Student: What is the target, and where does the binder sit on it?

Tutor: It is a DUF4251 domain-containing protein from Weeksellaceae. A 70-residue minibinder pairs a strand with one of its strands and rests a helix against neighbouring strands and loops. All structures and binding effects here are model predictions, so experiments might show something different.

Student: The target sequence is: MKNTLLVLLIALFTVAGCRSDNADDIQRIDQVVSIYIDSLGLDMLNSNIPGSYISVAMNDVEGLTDNAPVPVNLKKDADTVSYIQYIAGARRIAVSTSPDNTSLYRSTIALNMRRQVNDSTQAVTNDTLVLNYTHTPQLFQLSSALYNGVPVFTKTEGQPNVIKISK

The starting binder is: MNAEQYAELGELMAEYVKWVDIRKLEDSWEVYVKLKEPDGRKTRNVLDTLEDAFQYIWVFLRQVRREAQQ

Here is the predicted structure of the unmutated complex.
């Protein structure tokens, strides 16, 4: 009876046709980074602490127009320490492309941070965060970062993306 | 996100998204975004909270819109 073999062959072709969407077709995104800022152990991102920043703004230095604000997600970790979660928003500028479809991208973010010095005076700090990404068809990943020109992150595979800044 | 940002997200999804797949994992949220043709990109991300997942999609689609307007 050839009917069973024919049905198996049809099912096999049907499965192959229905599975045009495979894992090689999907780019994994590993770009989220947690940014901590302290000064002598003081959590500078907790606005309830005297001497900390009362506001934090981020802007895309490579933005085309409109000051190019970037979302600022202030969160607390399990130890109640505050951090900025950066997901995306700044333009990613191509730095290089190699023949094996590996490309390097860079985002440059200006941080404007205010703290209350006394009853009548606020201090403003303007810092620069540079985020470097590696791009392949299978992966978009934060690979390194510089804060005010100082290296503060290098990717360790399997580890979360964490930047710690001491002021 | 505020109500205006969620409304914008809905408009962006209607214009650019073929489908979105959001799944709850043990400690996080897995997000797949498939764009309409001719762009056709398909991405996978993992975010800590559902609100983070929506913010990712919102920021990503705003970037797609900027690219499409060039």
């Amino acid at each position: 009876m050839k009917n069973t073999l024919l049905v198996l062959l049809i099912a096999l072709f049907t499965v192959a046709g229905c599975r045009s969407d495979n894992a090689d077709d999907i780019q994994r995104i590993d770009q989220v980074v947690s940014i901590y800022i302290d000064s002598l152990g003081l959590d500078m991102l907790n606005s309830n602490i005297p001497g900390s920043y009362i506001s934090v703004a981020m802007n895309d230095v490579e933005g085309l127009t409109d000051n190019a604000p970037v979302p600022v997600n202030l969160k607390k970790d399990a130890d109640t320490v505050s951090y900025i979660q950066y997901i995306a928003g700044a333009r990613r500028i191509a730095v290089s492309t190699s023949p094996d479809n590996t490309s390097l991208y860079r985002s440059t973010i200006a941080l404007n941070m205010r703290r209350q010095v006394n009853d009548s005076t606020q201090a403003v700090t303007n810092d620069t965060l540079v985020l470097n990404y590696t791009h392949t068809p299978q992966l978009f990943q934060l690979s390194s970062a510089l804060y005010n020109g100082v290296p503060v992150f290098t990717k360790t595979e399997g580890q979360p993306n964490v930047i710690k800044i001491s002021k | 996100m505020n109500a205006e940002q969620y409304a914008e997200l809905g408009e962006l999804m209607a214009e650019y998204v073929k489908w979105v797949d959001i799944r709850k994992l043990e400690d996080s949220w897995e997000v797949y975004v498939k764009l309409k043709e001719p762009d056709g990109r398909k991405t996978r991300n993992v975010l800590d909270t559902l609100e983070d997942a929506f913010q990712y999609i919102w920021v990503f689609l705003r970037q797609v819109r900027r690219e499409a307007q060039q």

What happens with tryptophan in place of binder Leu47, lysine in place of Asp48 and leucine in place of Gln70?

Tutor: That mutant ranks far lower than the start. Originally, Leu47 grazes target Val32, Asp48 grazes target Tyr83 and Gln85, and Gln70 has no lasting contact. The mutant cannot be placed reliably, and no single substitution can be blamed.

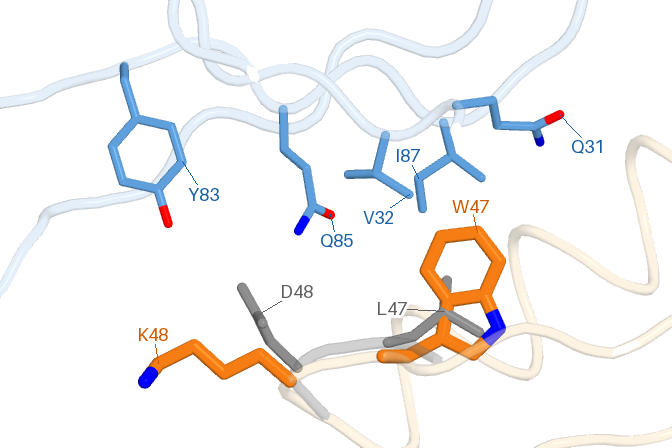
Tryptophan and lysine in place of Leu47 and Asp48, overlaid on the earlier pose near target Val32, Tyr83 and Gln85, with old side chains gray, new ones orange and target residues blue. In every panel, a dashed line is a polar contact in that particular model; a bond that most other predictions lack is treated as absent in the text.

Student: What about serine in place of Asp52?

Tutor: It is predicted to bind worse than the start. Asp52, on the binder's second helix, forms a salt bridge with target Lys75, hydrogen-bonds to Gln85 and touches Ile87. Serine leaves the pose uncertain, perhaps because it lacks the charge and reach.

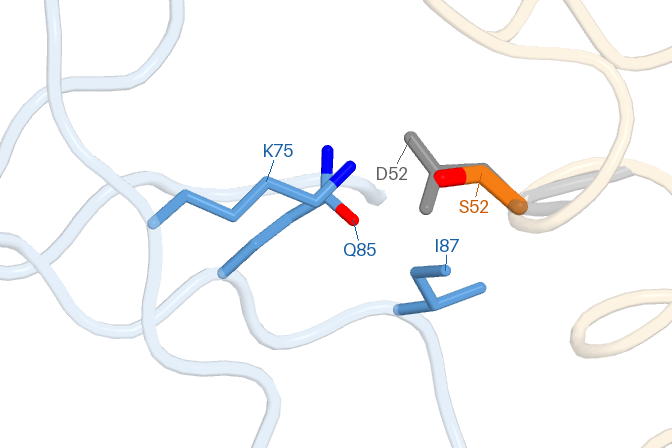
Serine in place of Asp52, overlaid on the earlier pose beside target Lys75, Gln85 and Ile87.

Student: And tyrosine in place of Arg44, with leucine in place of Asp52?

Tutor: The pair is predicted to weaken binding greatly. Arg44, on the binder's third strand, makes backbone hydrogen bonds with target Gln27 and Ile29. Tyrosine could in principle keep those, whereas leucine cannot replace Asp52's salt bridge, but no dependable pose emerges.

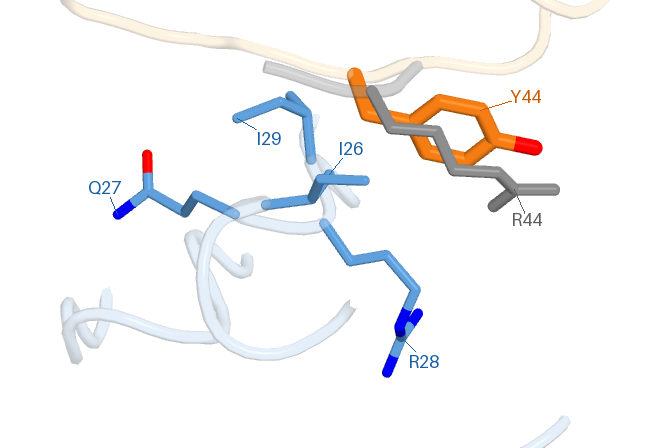
Tyrosine in place of Arg44, overlaid on the earlier pose along target Ile26 to Ile29.

Student: Threonine in place of Lys42, asparagine in place of Asp52 and glutamine in place of Tyr56?

Tutor: This ranks lower than the start, with no settled pose. Binder Lys42 originally touches target Ile26 and forms salt bridges with Asp21 and Asp25, while binder Tyr56 leans on target Ile87. Charges at 42 and 52 disappear together with that ring, so their effects are inseparable.

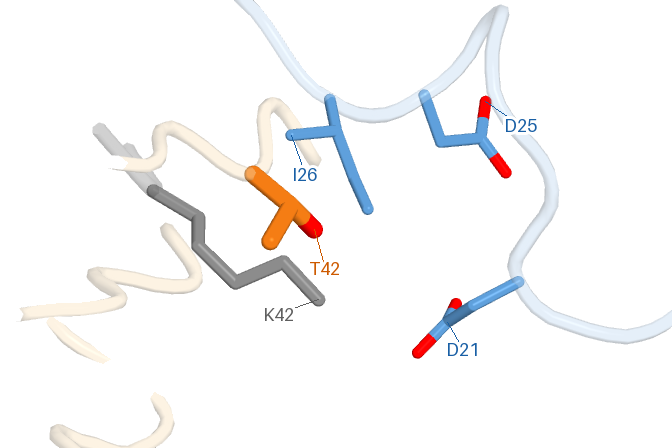
Threonine in place of Lys42, near target Asp21, Asp25 and Ile26.

Student: How about tyrosine in place of Gln55, isoleucine in place of Tyr56 and arginine in place of Val59?

Tutor: They are predicted to be strongly deleterious together. On the starting helix, Gln55 hydrogen-bonds to target Asn73, Gln55 and Tyr56 meet target Ile87, and Val59 meets target Ala88 and Gly89. Reshaping this face leaves no trustworthy placement.

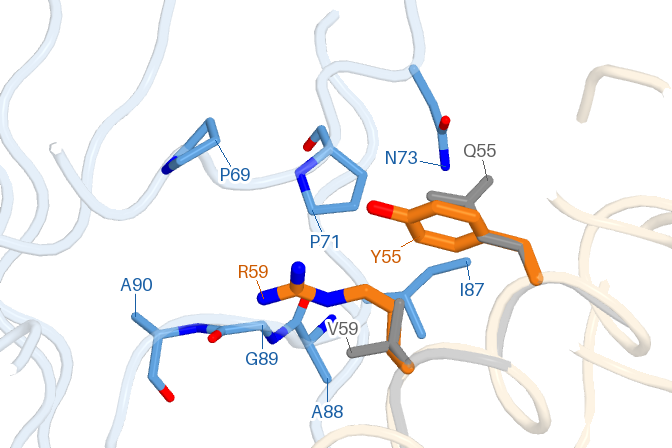
Tyrosine and arginine in place of Gln55 and Val59, overlaid on the earlier pose near target Asn73, Ile87 and Ala88.

Student: What does alanine in place of Lys42 do?

Tutor: It ranks far below the start, and its pose is unresolved. A methyl group offers neither lysine's salt bridges nor its long contact surface for target Ile26, and either loss could matter.

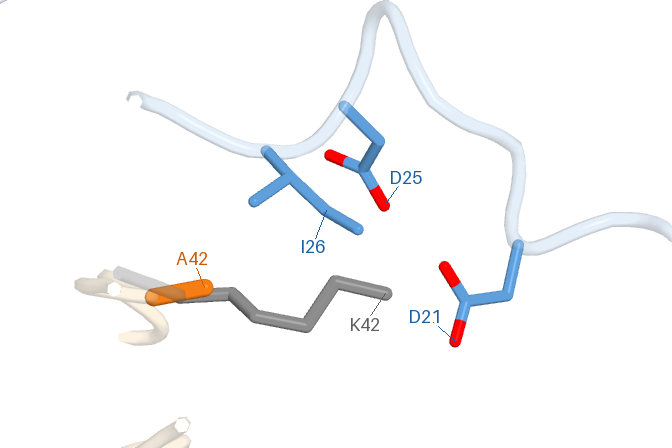
Alanine in place of Lys42, overlaid on the earlier pose near target Asp21, Asp25 and Ile26.

Student: And alanine in place of Asp48?

Tutor: That is predicted to bind worse, so the start remains the running best. This binder loop residue only brushes target Tyr83 and Gln85, which hardly explains why the mutant lacks a reliable pose.

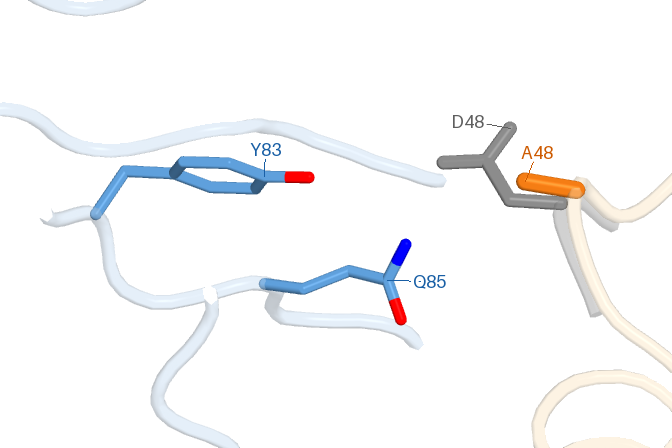
Alanine in place of Asp48, near target Tyr83 and Gln85.

Student: What about phenylalanine in place of Val59?

Tutor: It is predicted to strengthen binding greatly and becomes the running best. The ring keeps valine's contacts with target Ala88 and Gly89 and also reaches Pro71 and Ile87. Covering more of this nonpolar patch probably outweighs the reduced contact between binder Tyr32 and target Ile26.

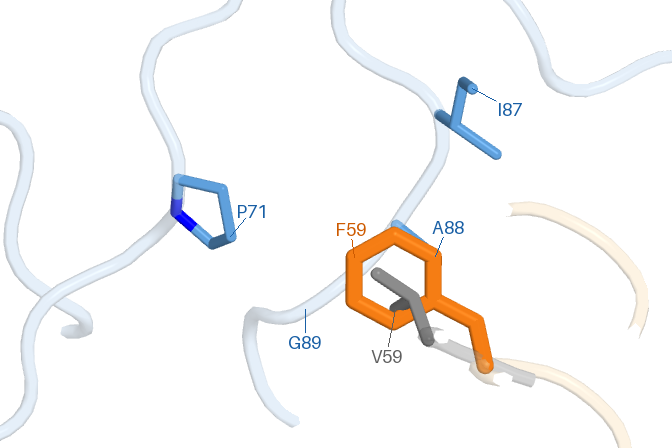
Phenylalanine in place of Val59, with target Pro71, Ile87, Ala88 and Gly89.

Student: On that design, glutamate in place of Asp52?

Tutor: The mutant ranks far lower. Glutamate retains the salt bridge to target Lys75 and the contact with Ile87, but loses the Gln85 hydrogen bond. Binder Phe59 gives up target Pro71 and Ile87 for Ala90, while binder Gln55 picks up Pro71. The extra methylene may push the helix out of its fit.

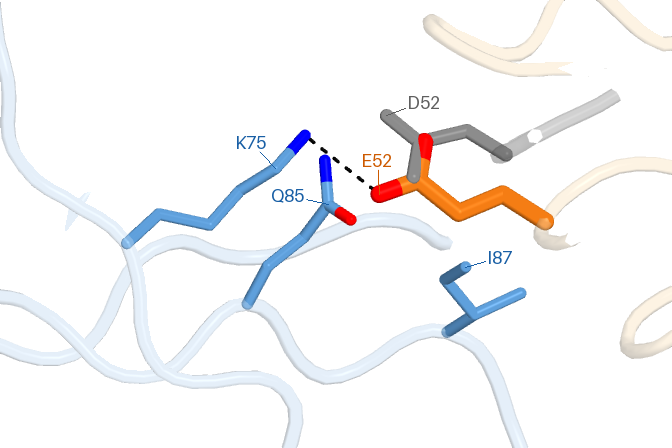
Glutamate in place of Asp52, with target Lys75, Gln85 and Ile87.

Student: Methionine in place of Tyr56?

Tutor: It is predicted to bind much worse. In the running best, Tyr56 rests on target Ile29. Methionine meets target Ile87 instead, and binder Phe59 loses its own contact there, suggesting that the flexible chain disturbs its neighbour's packing.

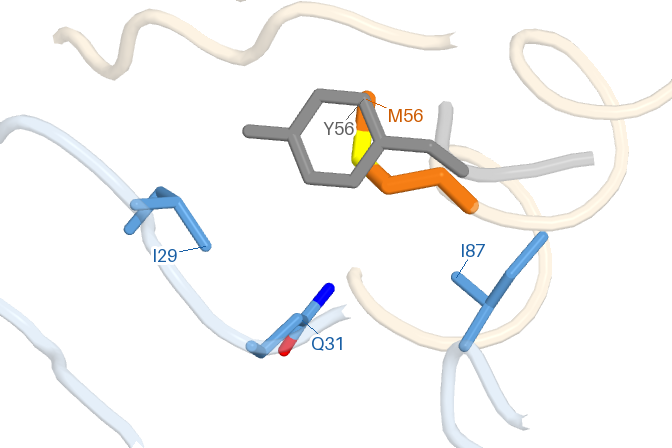
Methionine in place of Tyr56, with target Ile29, Gln31 and Ile87.

Student: How does asparagine in place of Phe59 fare?

Tutor: This substitution is predicted to be highly deleterious. The ring's contacts with target Pro71 and Ile87 through Gly89 give way to an uncertain pose. A small polar amide presumably covers that patch poorly.

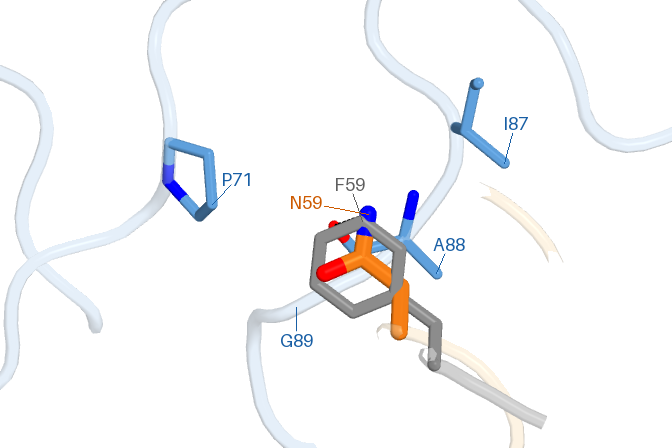
Asparagine in place of Phe59, with target Pro71, Ile87, Ala88 and Gly89.

Student: And tryptophan in place of Tyr32, serine in place of Arg44 and leucine in place of Phe59?

Tutor: Together they rank far lower and yield no dependable placement. Beforehand, Tyr32 on the second strand skims target Ile26, Arg44 pairs with the target strand, and Phe59 covers the nonpolar patch. Losing that ring may contribute, but it is not isolated here.

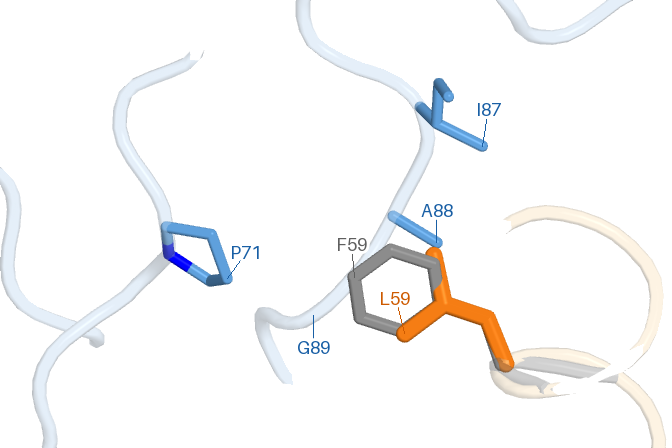
Leucine in place of Phe59, overlaid on the earlier pose near target Pro71, Ile87, Ala88 and Gly89.

Student: What about lysine in place of Glu30?

Tutor: The charge reversal is predicted to weaken binding sharply, leaving the pose unclear. Glu30, on the binder's second strand, has no persistent target contact, so contacts do not explain this.

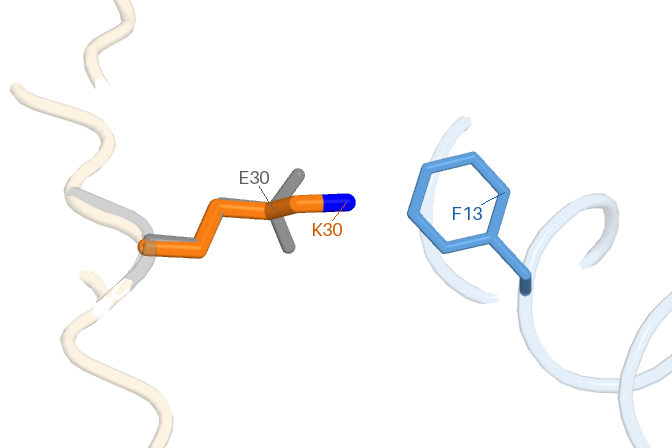
Lysine in place of Glu30, overlaid on the earlier pose with target Phe13.

Student: Leucine in place of Lys42, with histidine in place of Gln63?

Tutor: This ranks higher, and both join Phe59 in the running best. Leucine loses the salt bridge to target Asp21 but still touches Asp21 and Ile26 and keeps the backbone hydrogen bond with Gln27. Given alanine's result, bulk may matter more than charge here, though leucine is never tried alone. Binder Gln63 grazes target Arg92, whereas His63 has no stable contact, and binder Gln55 loses its bond to target Asn73.

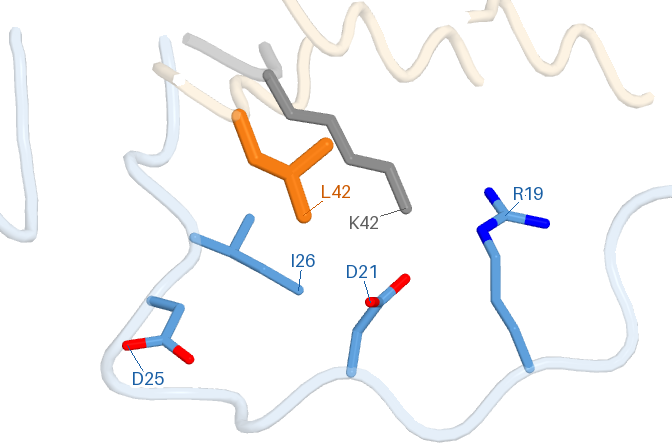
Leucine in place of Lys42, with target Arg19, Asp21, Asp25 and Ile26.

Student: And histidine in place of Phe60?

Tutor: It is predicted to be beneficial and is carried forward. Neither residue at this second-helix position consistently touches the target. The hydrogen bond from binder Gln55 to target Asn73 returns, so the effect may be indirect.

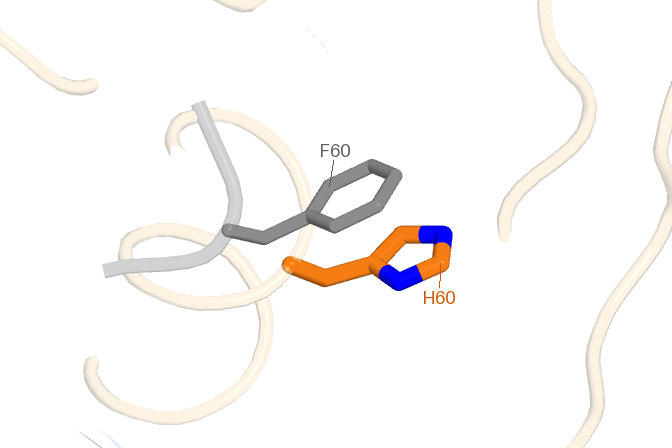
Histidine in place of Phe60, with no target residue close enough to draw.

Student: What about leucine in place of Met13, tyrosine in place of Trp19 and histidine in place of Phe59?

Tutor: The mutant is predicted to bind better and becomes the running best, with a shifted pose. Met13, on the first helix, touches target Leu12, and Trp19, on the first strand, touches target Arg19; their replacements make no lasting contacts. His59 gives up target Ile87 and Gly89, keeps Pro71 and Ala88, and hydrogen-bonds to Ala88's backbone. A polar ring may suit that loop, but no substitution earns the credit alone.

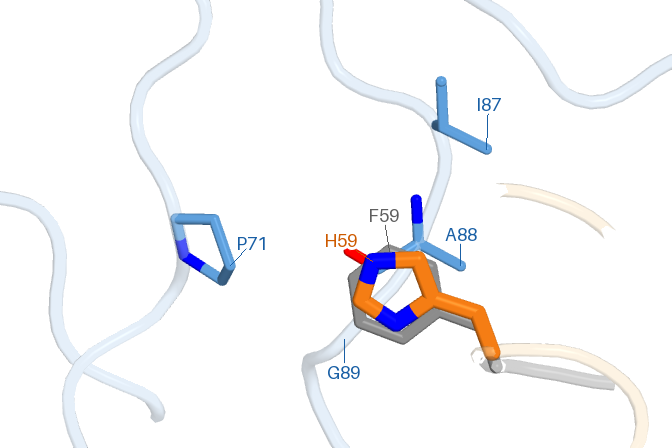
Histidine in place of Phe59, with target Pro71, Ile87, Ala88 and Gly89.

Student: Which design is best overall?

Tutor: That one, which ranks far higher than the start and carries Leu13, Tyr19, Leu42, His59, His60 and His63: MNAEQYAELGELLAEYVKYVDIRKLEDSWEVYVKLKEPDGRLTRNVLDTLEDAFQYIWHHLRHVRREAQQ

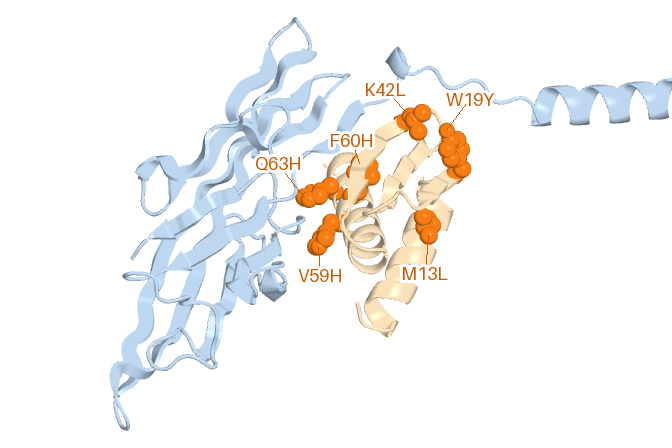
The final complex, with the target pale blue, the binder pale orange and side chains that differ from the start as orange spheres.

Student: So what does this target want from a binder?

Tutor: The predictions favor a binder strand at 42 to 45 whose backbone pairs with target Gln27 and Ile29, with a sizeable side chain at 42, such as leucine, against target Ile26. On the helix, they favor aspartate at 52 for target Lys75 and Gln85, glutamine at 55 for Asn73, and tyrosine at 56 for Ile29. Position 59 does best with a ring over target Pro71 and Ala88: phenylalanine gives the clearest single gain, and histidine works in combination.

They disfavor serine or even glutamate at binder position 52, alanine at 42, methionine at 56 and asparagine at 59. They also favor keeping binder Glu30 and Asp48, although neither makes much contact with the target.